Target, H/ACA ribonucleoprotein complex subunit 2: MTKEKKPKMSLGEEADQSVIEPSDQPQPSYEERCKFLNPIAAPLAGRKLTKKIYKLIKKSAKQPKFWSGLKDVQKRLRLETTGLVIFAGDVLPIDIYSHLPAVCEDRDIPYCYVPSKDDLGTAMGVKRSVICVFIGLNDGLQEAYDEVASEIGSLPKTFE

Starting minibinder: QNLAFRMLLNIIKYYVEKYKFSPKERKKLKRKVKKLEKAIKKYKGGEYSKSVRKDILKYIKEITKFLGKGGFLKRLLKYILRILEQ

Predicted complex (target, then binder):
């Protein structure tokens, strides 16, 4: 009397992916992001300033004086006397927020554009696009805040 | 082109609401803004829009007199003028 046992299947492992990166998409370059800018996204932060802005946003988003989104930024612009405003330059439609640059200039709030709403969201640590933020001065961030504010103030105020 | 015009209208509407005008001044200003908005809606670009383009510039200038001079508004007006000249 013989008993038959099913042979054990040894592992048929799927092809091991030697690269285990959560993102296997190449990140678009600053230059590639700039191709999608609307024609009135000015002043635009250059590559170096944009990186400084993202670092400041990453730190500030964990702090009380940080607001994002159209309604909150517009409210802060009415209430605050100091701050920084960052807009994404690839946003359409513009009907509601397109006056906010004028509000910023009227209130002497430094502002600029960065190339991409997706990168602005990434800087905040969220998985959605973010079209604008208001950065207040938070404890422990004075030096970084002042550096970014000064560099924004030096940007050329042209539409091209 | 539509983007610059929509931004301009939003900026003008902001200044209309920011400044306190007499009822008479506000009525005049709202009429001019309405004329500008209608002209922008007619704008198709190119040669078909030459007279509409002149009207748009005329109404922008008239509204600017009511609002005084803003740095941002003047820069935007110059940009729109360059677009319309091309």
């Amino acid at each position: 009397m013989t008993k038959e046992k099913k042979p054990k299947m040894s592992l048929g492992e799927e092809a091991d992916q030697s690269v285990i990166e959560p993102s296997d998409q190449p990140q678009p370059s600053y230059e590639e992001r700039c191709k999608f800018l609307n024609p009135i996204a000015a002043p635009l932060a250059g590559r170096k300033l944009t990186k400084k802005i993202y670092k400041l946003i990453k730190k500030s988003a964990k702090q009380p004086k940080f607001w994002s989104g159209l309604k909150d930024v517009q409210k802060r612009l009415r209430l605050e006397t100091t701050g920084l405003v960052i807009f994404a330059g690839d946003v359409l439609p513009i009907d509601i927020y397109s006056h906010l640059p004028a509000v910023c200039e009227d209130r002497d709030i430094p502002y600029c554009y960065v190339p991409s709403k997706d990168d602005l969201g990434t800087a905040m640590g969220v998985k959605r696009s973010v079209i604008c933020v208001f950065i207040g001065l938070n404890d422990g961030l004075q030096e970084a805040y002042d550096e970014v504010a000064s560099e924004i103030g030096s940007l050329p105020k042209t539409f091209e | 082109q539509n983007l610059a015009f929509r931004m301009l209208l939003n900026i003008i509407k902001y200044y209309v609401e920011k400044y306190k005008f007499s009822p008479k001044e506000r009525k005049k200003l709202k009429r001019k803004v309405k004329k500008l908005e209608k002209a922008i809606k007619k704008y198709k670009g190119g040669e078909y829009s030459k007279s509409v383009r002149k009207d748009i510039l005329k109404y922008i200038k008239e509204i600017t007199k009511f609002l005084g001079k803003g740095g941002f508004l003047k820069r935007l007006l110059k940009y729109i003028l360059r677009i319309l000249e091309q």

All structures and outcomes here are computed predictions, not experimental measurements.

## Variant 1: K78Y

K78Y replaces a lysine on binder helix 4 that has no consistent contact with the target. The variant is expected to be a weaker binder, so the starting design remains the current lead. It cannot be placed reliably on the target, and the contacts offer no explanation.

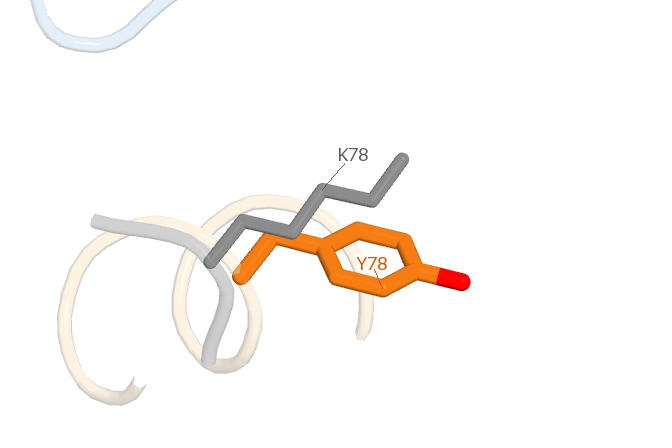
K78Y laid onto the earlier pose, with the old side chain gray and the new one orange; target residues, blue in other close-ups, are too distant to appear. Each close-up shows one of several predicted models, with close polar atoms joined by dashes; some don't hold up in repeat predictions, and the text doesn't count them.

## Variant 2: A4L/Y15K/F72T

On binder helix 1, A4 grazes target I40 and Y15 rests against target D106; on helix 4, F72 contacts target P101, A102, E105 and F159. A4L/Y15K/F72T is predicted to be advantageous and becomes the current lead.

In a shifted pose, K15 forms a salt bridge with target D106, while L4 has no stable partner. T72 sits against target P101 and hydrogen-bonds to E105 and Y111. Polar side chains plausibly suit this acidic patch, although no single change can be credited.

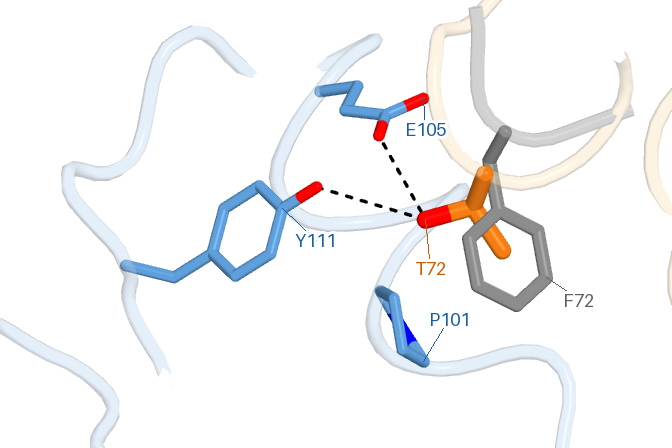
F72T with target P101, E105 and Y111, the old binder laid onto the new pose.

## Variant 3: M7I/Y14V

M7I/Y14V alters helix 1, where M7 touches target I40 and Y97, and Y14 covers target H99, A102 and V103 while hydrogen-bonding to D106. The modelled interaction gets much weaker, and no reliable pose emerges. Both replacements are shorter and β-branched, so lost reach or poorer helix formation may contribute.

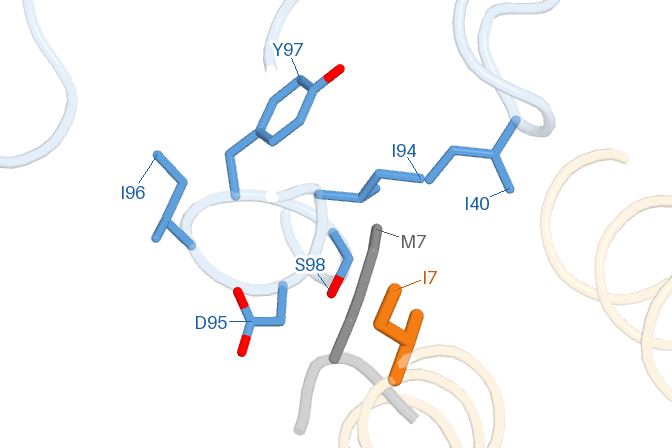
M7I beside target I40 and I94 through S98.

## Variant 4: G70K/L76R

G70K/L76R changes a loop glycine that skims target E105 and a helix 4 leucine that lightly touches target I40. The pair is expected to hurt. R76 hydrogen-bonds to target Y113 and the backbone of I40 and A42, but the binder moves and its L3 leaves target I94. The new bonds may not repay the cost of placing a charge against nonpolar residues.

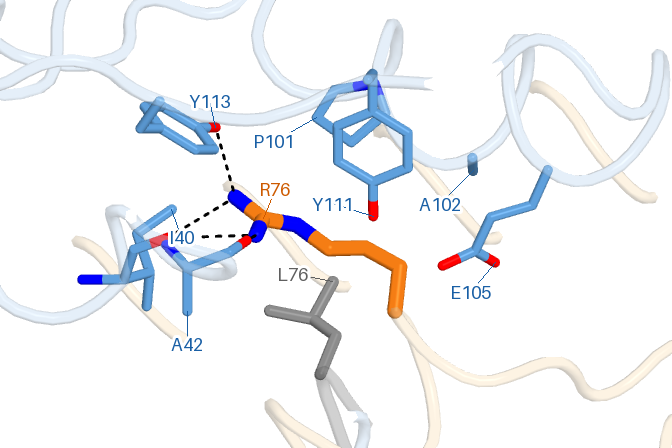
L76R near target I40, A42, P101 and Y113, the old binder laid onto the new pose.

## Variant 5: K15V

K15V replaces the helix 1 lysine paired with target D106. This change is predicted to be highly damaging, leaving no dependable pose. Valine cannot form the salt bridge and probably also lacks the reach that let the original tyrosine touch the aspartate.

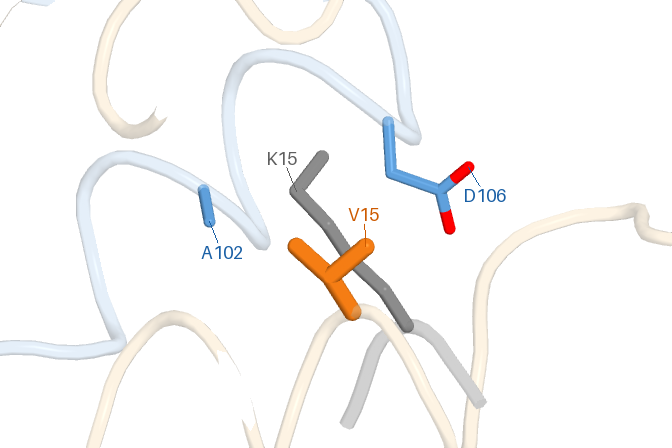
K15V beside target A102 and D106.

## Variant 6: I11L

I11L swaps isomers at a helix 1 position lying against target H99 and A102. The variant is expected to be a much weaker binder, and its placement is uncertain. Since size and hydrophobicity hardly differ, side-chain shape probably matters here.

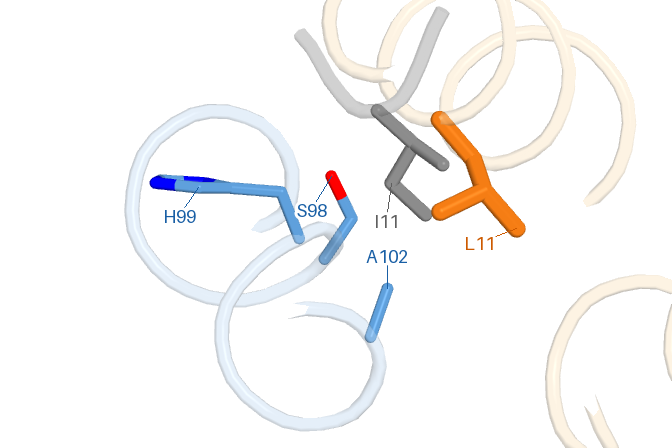
I11L with target S98, H99 and A102.

## Variant 7: G71F

G71F adds an aromatic ring to helix 4, where the glycine makes a backbone hydrogen bond to target E105. The modelled interaction gets much stronger, making this the current lead. F71 keeps that bond and nestles against target A42, P43, K157 and F159. The ring likely buries nonpolar surface that glycine, having no side chain, cannot cover.

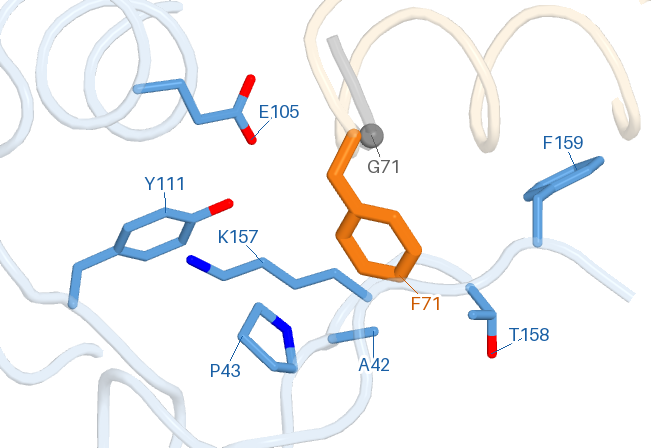
G71F among target A42, P43, E105, K157 and F159.

## Variant 8: M7A

M7A shortens the helix 1 methionine, which now contacts target I40 and S98. It is predicted to destabilize the complex greatly. A7 reaches only target I94, and binder I11 loses target H99. A methyl group seems too small for the space methionine fills.

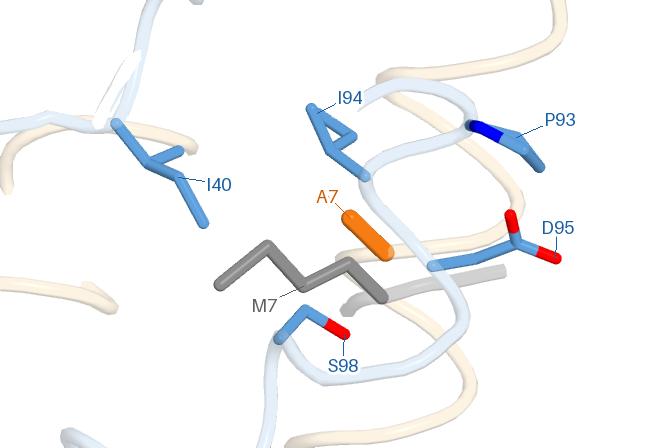
M7A near target I40, I94 and S98.

## Variant 9: L3Q/K78Y

In the current lead, L3 on helix 1 touches target L92, and K78 on helix 4 hydrogen-bonds to the backbone of target E160. L3Q/K78Y is expected to help, and both changes are carried forward.

Q3 lies against target P93 and I94, hydrogen-bonding to the latter's backbone, while Y78 meets target F159. Binder L4 and M7 also gain contact with target I94. K78Y alone is predicted to hurt the starting design, so either its surroundings now suit a ring or L3Q outweighs its cost.

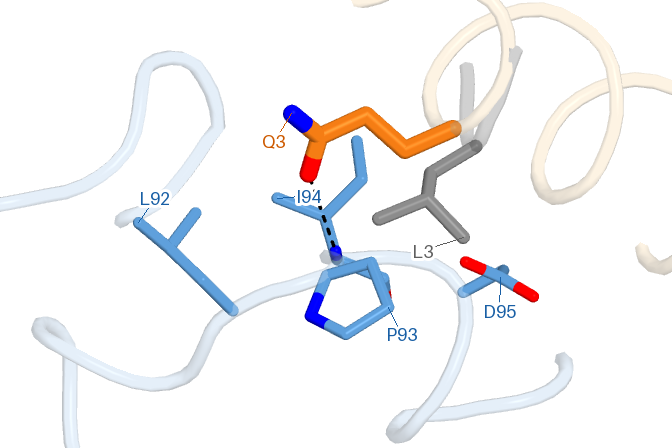
L3Q alongside target L92, P93, I94 and D95.

## Variant 10: R6F/N10R

On helix 1, R6 forms a salt bridge with target D95 and N10 touches target S98. R6F/N10R is predicted to be severely damaging, with no trustworthy pose. Losing the charge pair, crowding position 10, or both could be responsible.

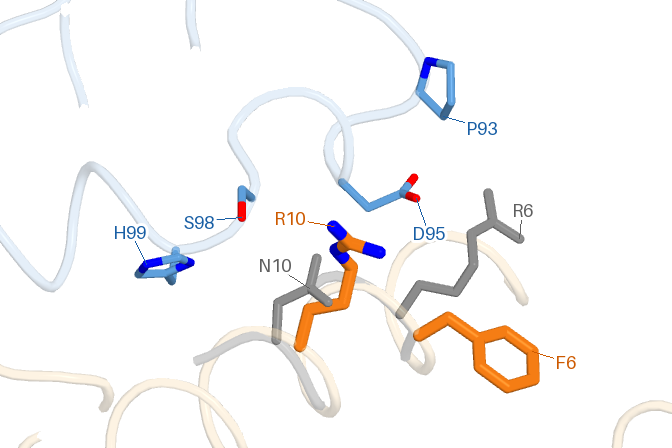
R6F/N10R laid onto the earlier pose, with target P93, D95, S98 and H99.

## Variant 11: Y79V

Y79V replaces the helix 4 tyrosine resting on target P39. The modelled interaction gets far weaker. V79 still touches that proline, so the contacts alone do not explain the drop; a flat ring may simply cover proline better.

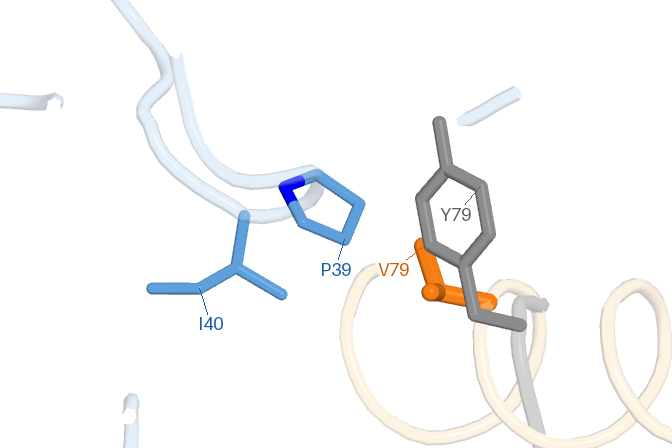
Y79V beside target P39 and I40.

## Variant 12: M7A/N10R/E62Q

Binder M7 now spans target I40, I94, D95, Y97 and P101. Binder N10 touches target S98, while E62 on helix 3 has no regular partner. M7A/N10R/E62Q is expected to be a much weaker binder.

A7 retains only target I94, and although R10 hydrogen-bonds to the backbone of target D95, binder I11 loses target H99 and A102. Given variant 8, removing the methionine could be enough to explain this.

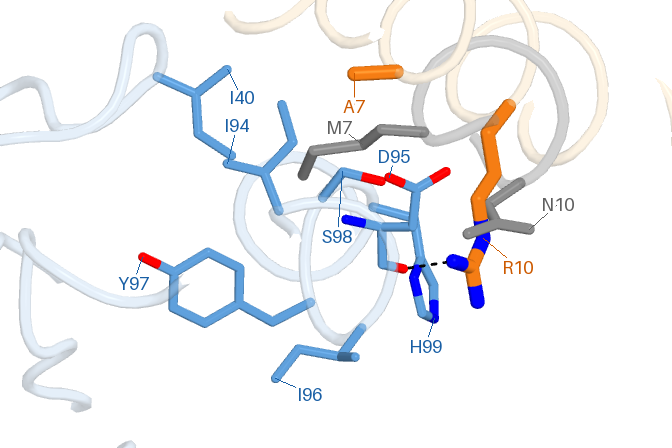
M7A/N10R with target I40 and I94 through H99.

## Variant 13: Y19G/R82K

Binder loop residue Y19 touches and hydrogen-bonds to target D106, whereas R82 on helix 4 makes no lasting contact. Y19G/R82K is predicted to be tolerated, with no clear gain, and is not kept. Neither new residue engages the target. Y19 may be dispensable because binder Y14 and K15 already pair with that aspartate.

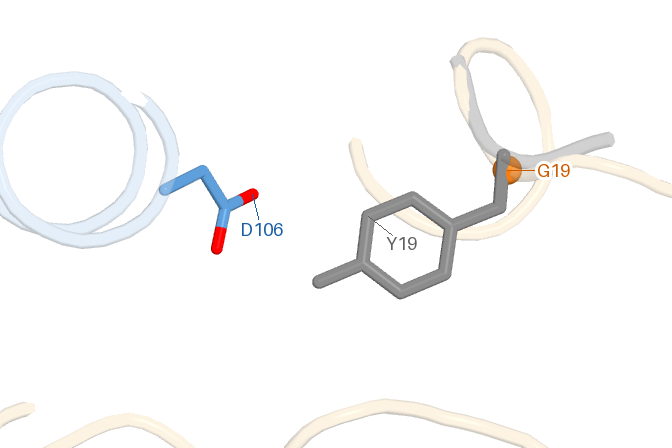
Y19G next to target D106.

## Variant 14: I11V/P23K

I11V/P23K trims the isoleucine facing target H99 and A102 and replaces a helix 2 proline with no persistent target contact. The modelled interaction is essentially unchanged, and the current lead stays. V11 preserves the contacts, while K23 adds none. Valine shares isoleucine's β-branch, which may explain why it fares better than leucine.

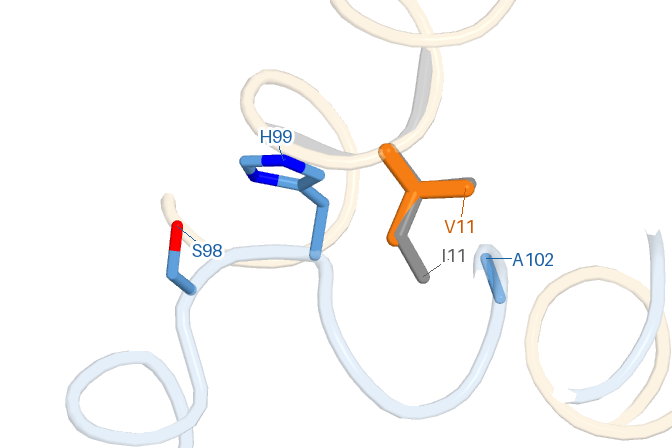
I11V with target S98, H99 and A102.

## Variant 15: K15H/L76V

K15H/L76V changes the lysine bridging to target D106 and the helix 4 leucine against target I40. It is expected to hurt substantially. H15 touches target A102 instead, V76 still meets target I40, and the pose shifts, with binder Q3 losing target P93 and I94. Histidine, shorter and mostly neutral, is probably a poor substitute for lysine, though L76V may contribute.

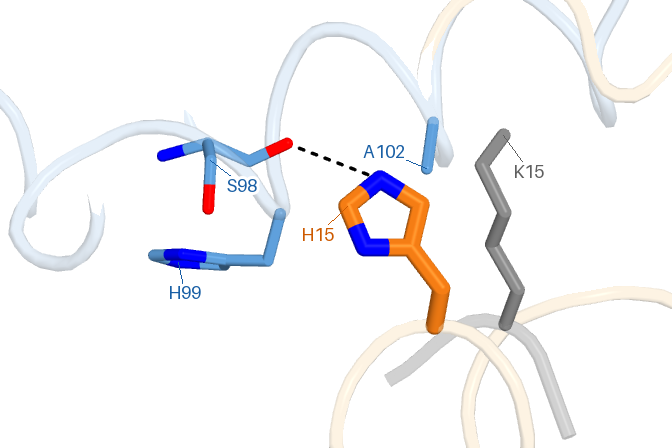
K15H near target S98, H99 and A102, the old binder laid onto the new pose.

## Variant 16: I11Y/Y14Q

Binder I11 and Y14 both lie against target H99 and A102, with Y14 also reaching target V103 and D106. I11Y/Y14Q is predicted to destabilize the complex markedly. Y11 keeps only target A102, Q14 keeps only target H99, and binder Y19 loses target D106. The large ring seems better placed at position 14 than at 11, but the two effects cannot be separated.

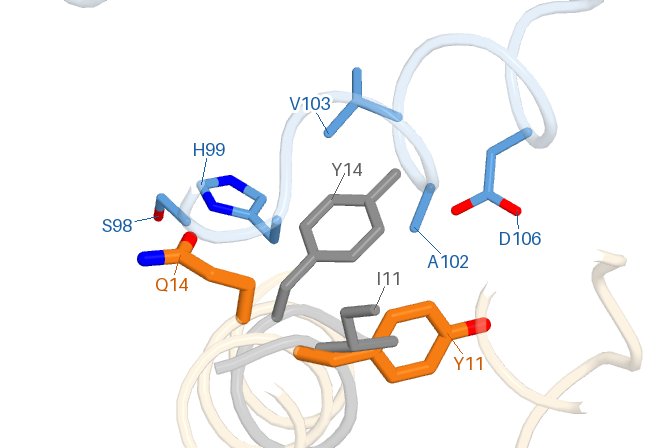
I11Y/Y14Q facing target H99, A102, V103 and D106.

## Variant 17: M7A/I11V/R82K

M7A/I11V/R82K shortens the methionine lying among target I40, I94, D95, Y97 and P101, trims the isoleucine against target H99 and A102, and replaces an unengaged helix 4 arginine. The modelled interaction gets weaker.

In a shifted pose, A7 touches only target I94, V11 only target A102, and K82 reaches target P39. M7A is the likeliest cause, since the other changes appear in variants predicted to be tolerated.

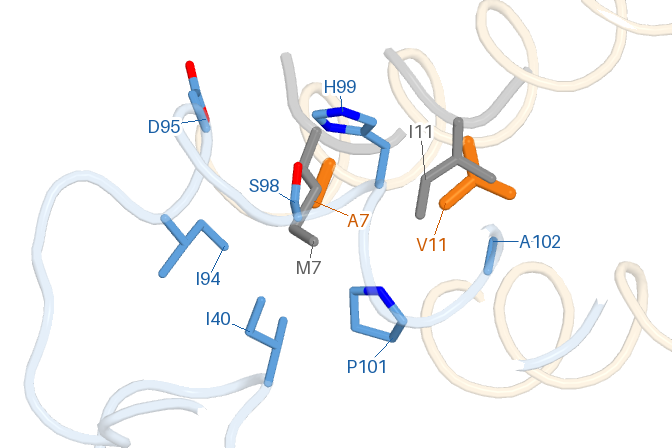
M7A/I11V near target I40, I94, H99 and A102.

## Final design

The best design is variant 9, carrying L3Q/A4L/Y15K/G71F/F72T/K78Y. Its interface is confidently modelled, and it is expected to be a much stronger binder than the starting design.

Final sequence: QNQLFRMLLNIIKYKVEKYKFSPKERKKLKRKVKKLEKAIKKYKGGEYSKSVRKDILKYIKEITKFLGKGFTLKRLLYYILRILEQ

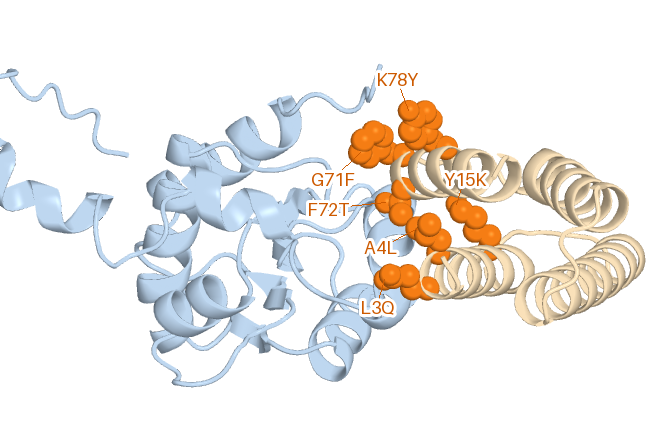
The final complex, with the target pale blue, the binder pale orange and side chains that differ from the start as orange spheres.

## What the predictions favor

On binder helix 1, the predictions favor a long, flexible nonpolar residue at 7 between target I40 and I94, and a compact β-branched one at 11 against target H99 and A102. They also favor tyrosine at 14 and lysine at 15 for target D106. Binder Q3 and R6 add polar contacts to target I94 and D95, though neither they nor Y14 are tested alone.

On helix 4, the clearest preferences are aromatic: F71 against target A42, P43 and F159, and Y79 on target P39. Combined changes also support a small hydrogen-bonding residue at 72 near target E105 and Y111, leucine at 76 and, depending on context, tyrosine at 78.

The predictions argue against alanine at binder position 7, leucine at 11, and valine at 15 or 79. With less certainty, they also disfavor arginine at 10 or 76 and smaller side chains at 14.